The target is a (2Fe-2S) ferredoxin domain-containing protein from Cryosericum.

Target sequence: MKSLYICMGSACHLKSAQSILDVFRRKIQEHQLEDVVELKGSFCLGMCAEAVPVKVNDTIVHGITVENASEMFDREVMPLIRGA

Starting nanobody, numbered sequentially along the chain: QVQLQESGGGLVQAGGSLRLSCAASGNGVRIDDMGWYRQAPGKERELVAGIDTYLRPIYADSVKGRFTISRDNAKNTVYLQMNSLKPEDTAVYYCAVIVTYIEEPGRPPMYWGQGTQVTVSS

Structure prediction before any mutation:
Amino acid sequence: MKSLYICMGSACHLKSAQSILDVFRRKIQEHQLEDVVELKGSFCLGMCAEAVPVKVNDTIVHGITVENASEMFDREVMPLIRGA
Amino acid sequence: QVQLQESGGGLVQAGGSLRLSCAASGNGVRIDDMGWYRQAPGKERELVAGIDTYLRPIYADSVKGRFTISRDNAKNTVYLQMNSLKPEDTAVYYCAVIVTYIEEPGRPPMYWGQGTQVTVSS
């Protein structure tokens, strides 16, 4: 089982992080990944920016926003969840 | 419900020390990351230190070497040892926790307490 973390360290993007978490939860449900990946929040030190850092185990994915979260999940995050 | 019980703030001379504590509890949640934010007058609230369930800490650059975060997983209690305090450390310090809801996805994943004042005089 892999861990999918969403960065929640900066107060200025906390609301975006919560929205991205909601999108990712729905994507995990749609693809029936509940037994494959565990979705969590995490404290991290980051700059106040529009994009929210996301991590699959130890691999960081940059550039995820509320607007692109569904597309980025399919294109960038899913391969990391399903990969060895 | 997530409940946070903070303690340990106060007034201290520059160079002094304080220790903050925060106990977290809640029904139907797992307590994941725990940490501390602070907010000085006229500034944004900032993360000071965090610690995960594996006891791996992170620190803001401004406090590295002076502050130590620790936690007791059996008690869901986080501590912040603040040494070599400076007037710049004066702020309201907020305990914060990240949780996972066991049965109710979609609830807010992060909570923080009412805050405790730390004042460092010259």
């Amino acid at each position: 089982m892999k861990s999918l973390y969403i960065c929640m360290g900066s107060a200025c993007h906390l609301k975006s992080a919560q929205s991205i978490l909601d999108v990712f939860r729905r994507k995990i449900q749609e693809h029936q990944l509940e037994d494959v990946v565990e979705l969590k929040g995490s404290f991290c030190l980051g700059m106040c920016a529009e994009a929210v850092p996301v991590k699959v185990n130890d691999t960081i994915v940059h550039g995820i926003t509320v607007e692109n979260a569904s597309e980025m999940f399919d294109r960038e995050v899913m391969p990391l969840i399903r990969g060895a | 419900q997530v409940q946070l019980q903070e303690s340990g703030g106060g007034l201290v001379q520059a160079g002094g020390s304080l220790r903050l504590s925060c106990a977290a509890s809640g029904n139907g949640v797992r307590i994941d990351d725990m940490g501390w934010y602070r907010q000085a007058p006229g500034k944004e609230r900032e993360l000071v230190a965090g610690i995960d369930t594996y006891l791996r800490p992170i620190y803001a650059d401004s406090v590295k070497g002076r502050f130590t975060i620790s936690r007791d997983n059996a008690k869901n209690t986080v501590y912040l040892q603040m040494n070599s305090l400076k007037p710049e450390d004066t702020a309201v310090y907020y305990c914060a926790v990240i949780v996972t809801y066991i049965e109710e996805p979609g609830r807010p994943p992060m909570y923080w307490g009412q805050g405790t004042q730390v004042t460092v005089s010259s």

All structures here are computed rather than measured, and every verdict on binding is a prediction drawn from a modelled interface.

How would you characterise the binding outcome of D33→F? Predicted binding is greatly impaired relative to the starting design, which remains the reference. In CDR1, D33 lies against target F43 and hydrogen-bonds to its backbone. Phenylalanine cannot make that side-chain bond and may be too bulky, though the mutant cannot be placed reliably enough to tell.

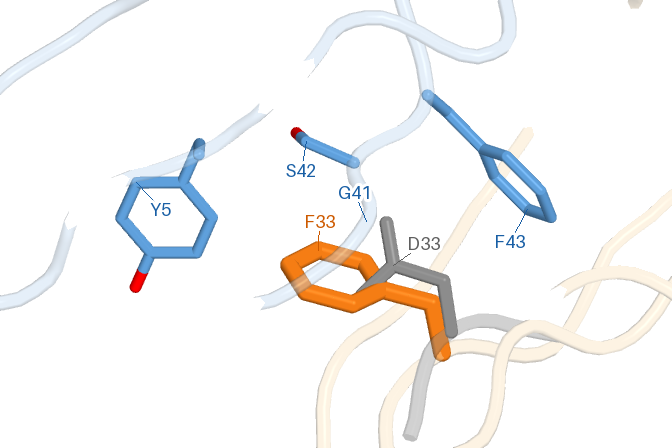
D33→F near target S42 and F43, with the old side chain gray, the new one orange and target residues blue. In every panel, a dashed line is a polar contact in that particular model; a bond that most other predictions lack is treated as absent in the text.

Do G50→Y, Y59→R and G106→R together weaken or strengthen the grip? They are predicted to weaken it, so the reference stands. In CDR2, G50 grazes target F43 and Y59 grazes target L45, while G106 in CDR3 brushes target D22 and R25. Both glycines give way to large side chains, but the mutant's pose is uncertain and no single edit can be blamed.

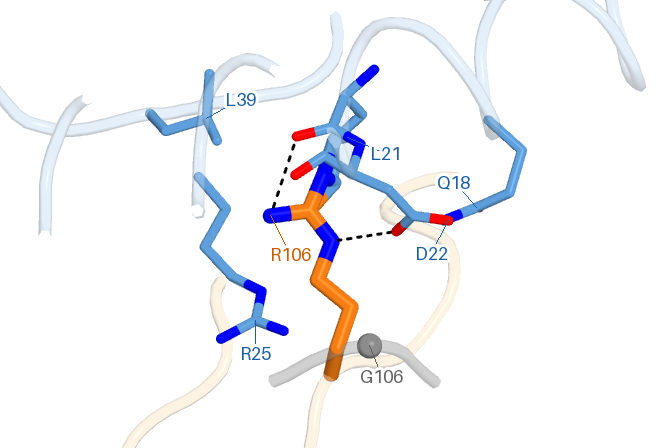
G106→R with target L21, D22 and R25.

Is G35→L a gain, a loss or neutral? It is a large predicted loss and is dropped. G35 in CDR1 only just reaches target F43, and the mutant has no dependable pose. Leucine usually suits an aromatic neighbour, but here it may take up space that the ring needs.

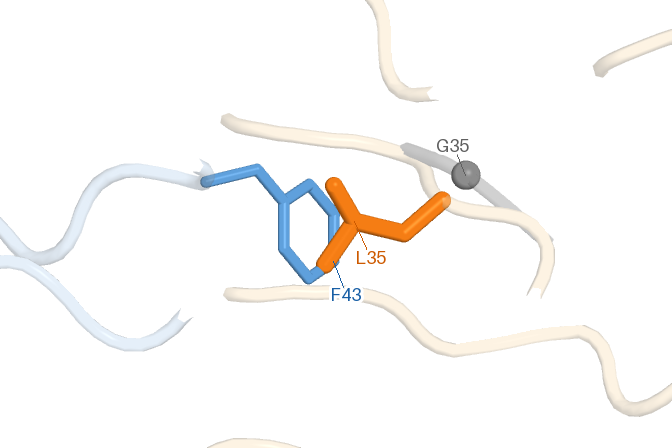
G35→L beside target F43, laid onto the reference pose.

Is the combination I58→P, P105→L and G106→Y neutral for binding? No, it is predicted to be detrimental and is set aside. I58 in CDR2 covers the target's F43, C44 and L45 loop, while P105 and, more lightly, G106 meet target R25. Moving prolines and removing a glycine could reshape both binder loops, but the pose is too uncertain to show it.

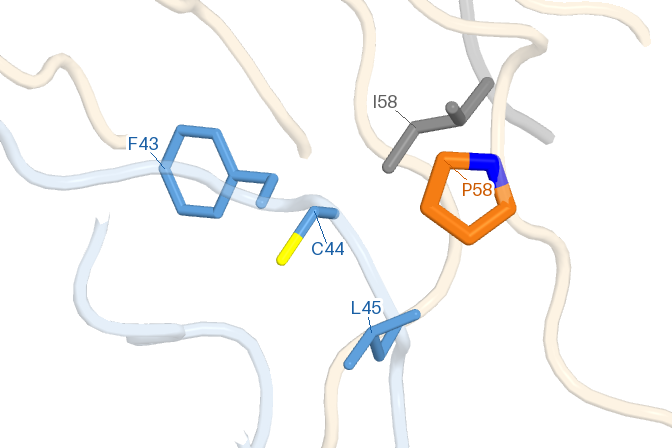
I58→P with target F43, C44 and L45.

What becomes of binding with I58→N, V97→P and I98→L? It is predicted to be severely impaired, and the reference holds. The edits make I58 polar, put proline where V97 skims target F43, and change the branching of I98, a CDR3 residue resting on target M8, G41, S42 and F43. All could disturb the surroundings of F43, but no trustworthy pose emerges and their effects cannot be separated.

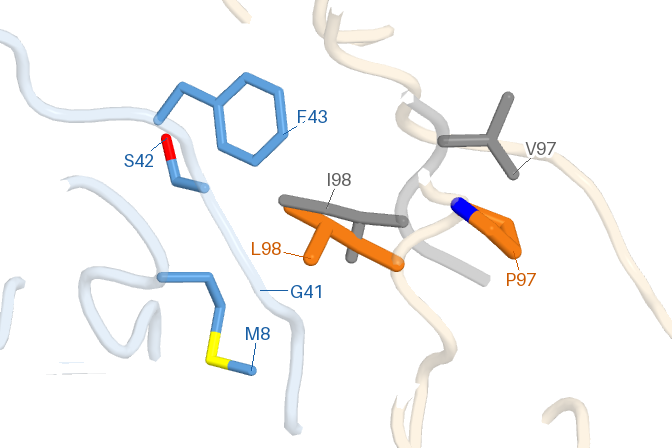
I98→L and V97→P with target M8, G41, S42 and F43.

Do G50→S, Y59→H and G106→R tighten or loosen the hold? The model expects them to loosen it, so none is kept. These positions lightly touch target F43, L45 and the D22/R25 pair, respectively, and the new contacts are unresolved. Arginine might be repelled by R25, yet G106→R is never tested alone.

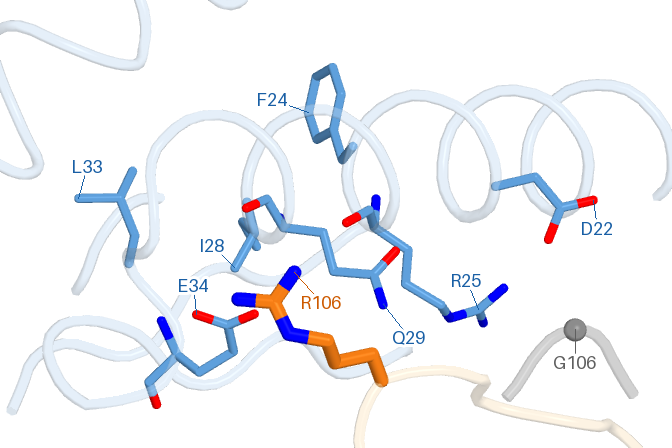
G106→R near target D22, R25 and I28, laid onto the reference pose.

Would you label P109→E a gain, a loss or neutral? It is a predicted gain and becomes the reference. In CDR3, P109 sits against target M8, Q18 and L21, whereas E109 only brushes M8. The changes spread further: the backbone of binder G106 now hydrogen-bonds to target R25, and binder R107 leans on R25 despite their like charges.

Meanwhile, binder P105 leaves R25, M110 leaves target L14, and Y37 loses its bond to the target M8 backbone. The benefit plausibly comes from letting CDR3 settle differently, since the glutamate itself touches so little.

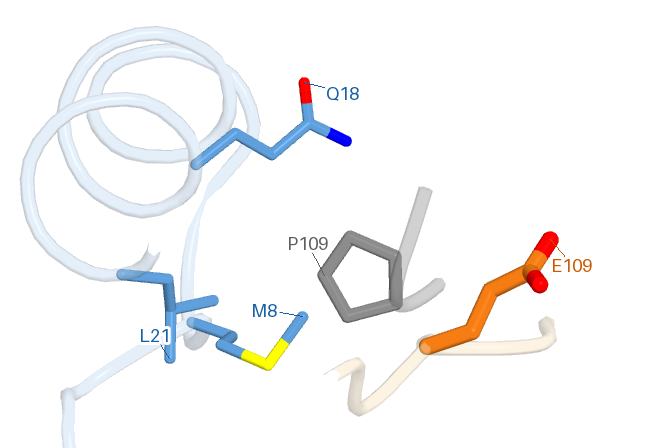
P109→E with target M8, Q18 and L21.

Does I98→S leave binding as it is? No, it is computed to be harmful, and isoleucine stays. Serine hydrogen-bonds to the backbone of target G41 but gives up contact with M8, S42 and F43. Binder P108 gains target L39, while I58 loses target C44. A new hydrogen bond apparently does not repay the loss of hydrophobic coverage.

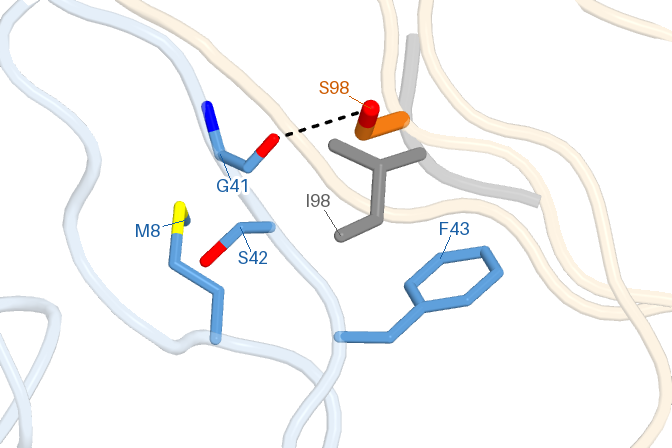
I98→S with target M8, G41, S42 and F43.

How does binding fare with G35→H? It is predicted to suffer badly, so glycine is retained. No reliable pose shows where histidine would go. Leucine and histidine differ in chemistry yet both replace a glycine beside target F43 at great cost, which suggests a lack of room.

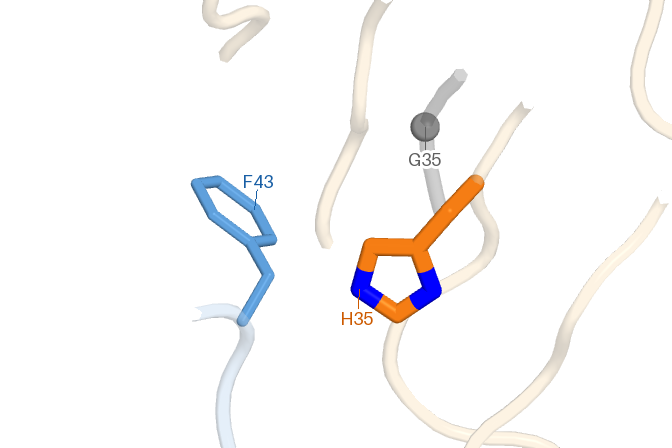
G35→H beside target F43.

Does R107→K weaken or strengthen the grip? Neither: the predicted grip is essentially unchanged, and the reference keeps arginine. Both CDR3 side chains lie along target R25. The close approach of like charges disappears with lysine, but it is still positive, and the relief seems to matter little.

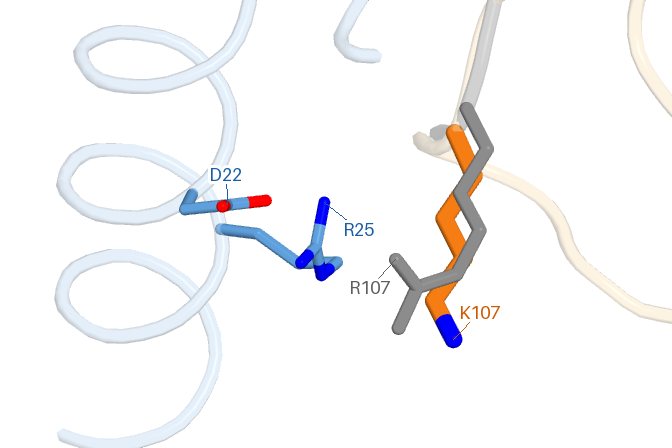
R107→K with target D22 and R25.

Where does Y59→M fall: gain, loss or neutral? It is predicted to be neutral and is not adopted. Tyrosine and methionine each make only glancing contact with target L45, so this CDR2 position probably contributes little with either.

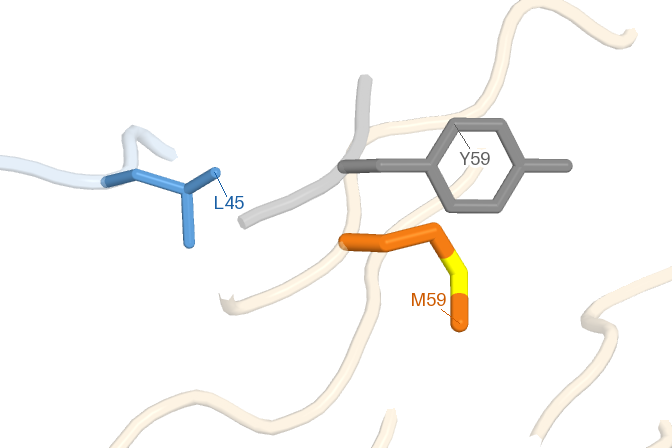
Y59→M beside target L45.

Is D33→P a neutral change? No, it is predicted to be beneficial, and this mutant is the new reference. Proline gives up the aspartate's contact with target S42 and its bond to the F43 backbone, but still rests on F43. Binder M110 gains target G9, and I58 loses target C44.

The hydrogen bond is evidently dispensable. A compact nonpolar residue may suit F43 better than a charged aspartate or a bulky phenylalanine, and proline may also steady CDR1.

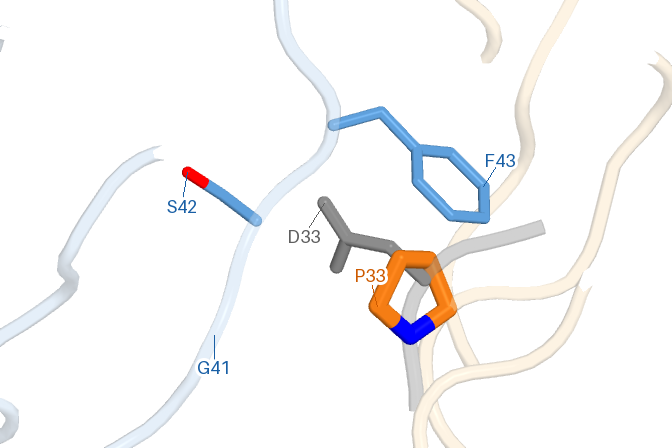
D33→P with target G41, S42 and F43.

What is the binding outcome of P108→V? Predicted binding is about the same, so the reference stands. Like proline, valine at this CDR3 position touches target M8, L21 and K40. It trades G41 for L39, and its backbone hydrogen-bonds to target Q18. Binder R107 leaves target R25, and binder R30 is no longer close to the like charge of target K40. The gains and losses appear to cancel.

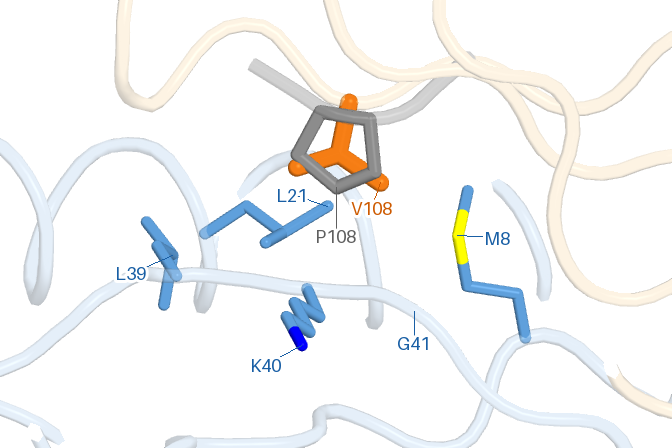
P108→V with target M8, L21, L39, K40 and G41.

Does P108→G make the hold firmer or weaker? Far weaker, by prediction, and the edit is discarded. Glycine removes the ring that meets target M8, L21, K40 and G41, and the model cannot settle on a pose. Since valine is tolerated, the position seems to need a nonpolar side chain or some backbone restraint, rather than proline specifically.

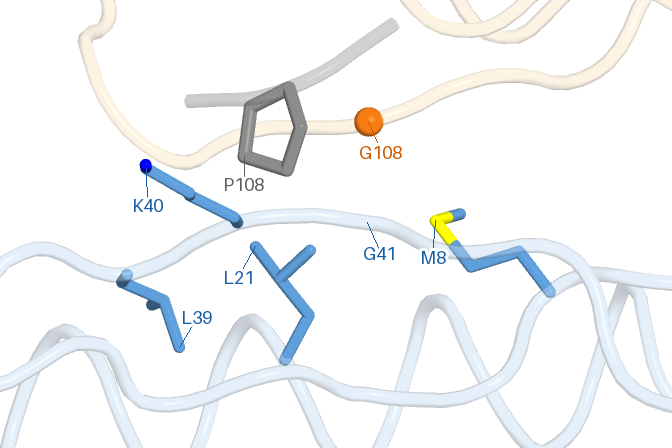
P108→G with target M8, L21, L39, K40 and G41.

Should E109→P count as a gain, a loss or neutral? It counts as a large predicted loss, and glutamate stays. The light touch on target M8 goes, and the restored proline finds no lasting partner. Binder P108 also loses target K40 and G41, and R107 loses target R25. This supports the idea that position 109 acts through the shape of CDR3.

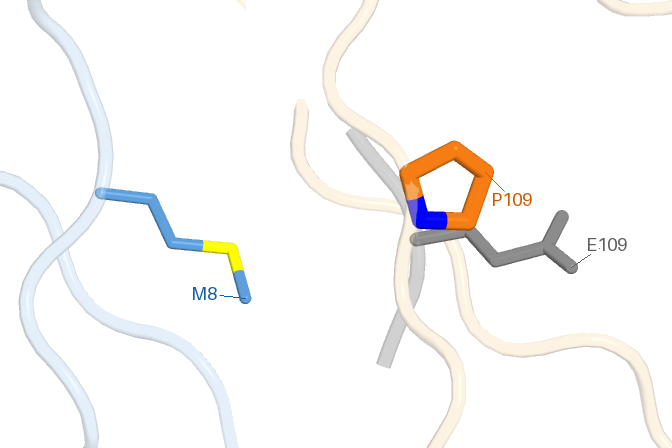
E109→P beside target M8.

Are T100→S, P105→W and P108→V neutral when combined? No, they are predicted to help, and all enter the reference. T100 and P105 only skim target E38, and S100 has no stable contact. W105, however, spreads across R25, I28 and Q29 on a target helix and nearby E34 and L39, while its backbone hydrogen-bonds to R25. V108 touches target L21 and bonds through its backbone to Q18, giving up proline's contacts with M8, K40 and G41.

Binder R107 eases away from target R25, and R30 from target K40, separating like charges. The broad tryptophan ring is a plausible contributor, as P108→V alone is neutral, but neither W105 nor S100 is tested by itself.

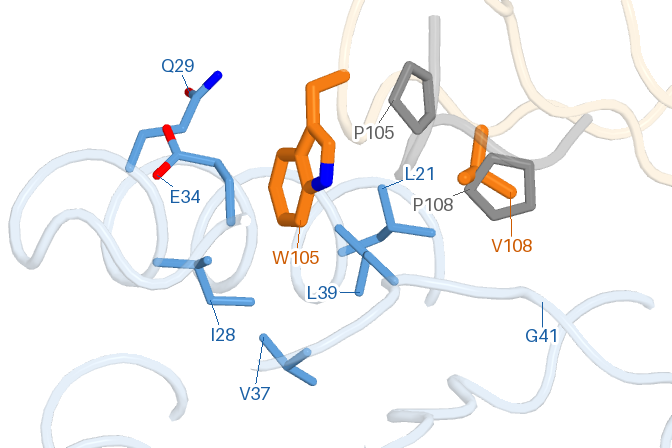
P108→V and P105→W with target L21, I28, Q29, E34 and L39.

How does binding respond to P33→E, A96→Y and R107→K? It is predicted to be strongly impaired, leaving the reference in place. E33 adds hydrogen bonds to target S42 and the F43 backbone, Y96 touches F43 as alanine does, and K107 grazes target R25 as arginine does. Yet binder Y37 and M110 both lose F43, and V108 loses its bond to target Q18. The larger residues at 33 and 96 may crowd F43 away from its other partners, though neither edit is isolated.

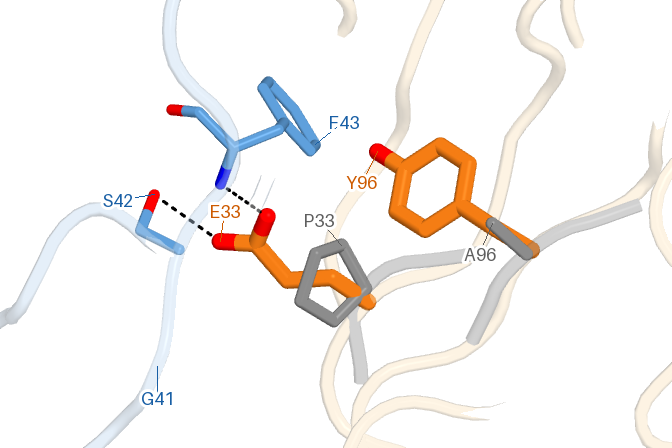
P33→E and A96→Y with target G41, S42 and F43.

Does I58→Q strengthen or weaken the grip? Neither, according to the model, so isoleucine remains. In this reference I58 only brushes target F43 and L45, while glutamine sits more fully against L45 alone. The position now seems peripheral enough to accept a polar residue.

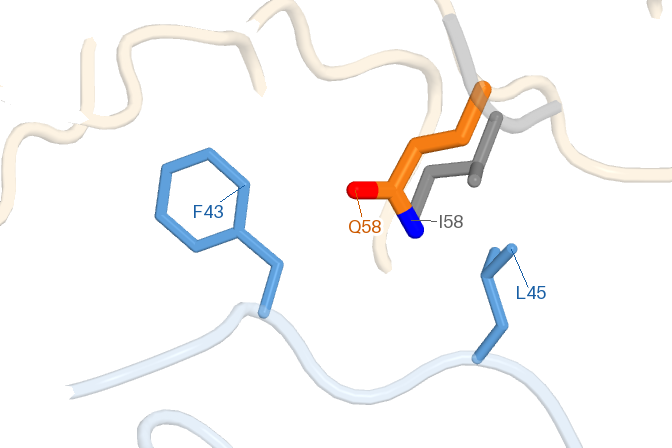
I58→Q with target F43 and L45.

The best design overall carries D33→P, T100→S, P105→W, P108→V and P109→E. Its predicted binding is far better than that of the starting nanobody, and its interface is modelled with confidence.

Final sequence: QVQLQESGGGLVQAGGSLRLSCAASGNGVRIDPMGWYRQAPGKERELVAGIDTYLRPIYADSVKGRFTISRDNAKNTVYLQMNSLKPEDTAVYYCAVIVSYIEEWGRVEMYWGQGTQVTVSS

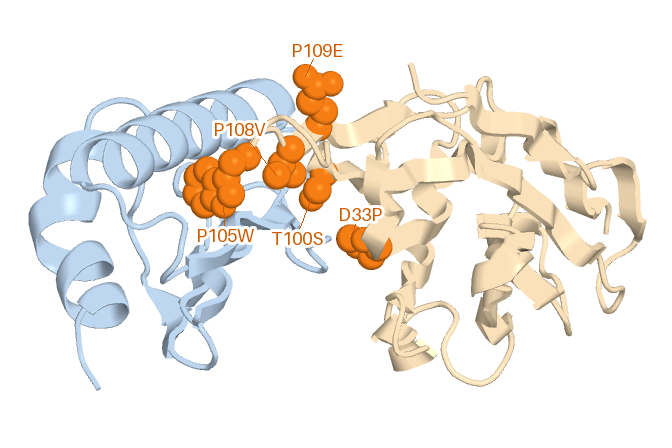
The final complex, with the target pale blue, the binder pale orange and side chains that differ from the start as orange spheres.

The predictions favor a snug, largely nonpolar pocket around target F43, formed by binder P33, A96, I98 and M110 with framework Y37 and L47. They favor keeping 33 and 96 compact, 35 as glycine, and 98 hydrophobic enough to reach target M8 too. Alongside, Y37 bonds to the target G9 backbone and framework W112 rests on target L14.

Along the target helix from Q18 to Q29, the favored design has a broad aromatic residue at 105, a small nonpolar one at 108, backbone hydrogen bonds from both, and glutamate rather than proline at 109. Positions 58, 59 and 107 tolerate the single substitutions tried. The predictions argue against adding bulk around F43, trading hydrophobic contact at 98 for a hydrogen bond, and stripping position 108 down to glycine.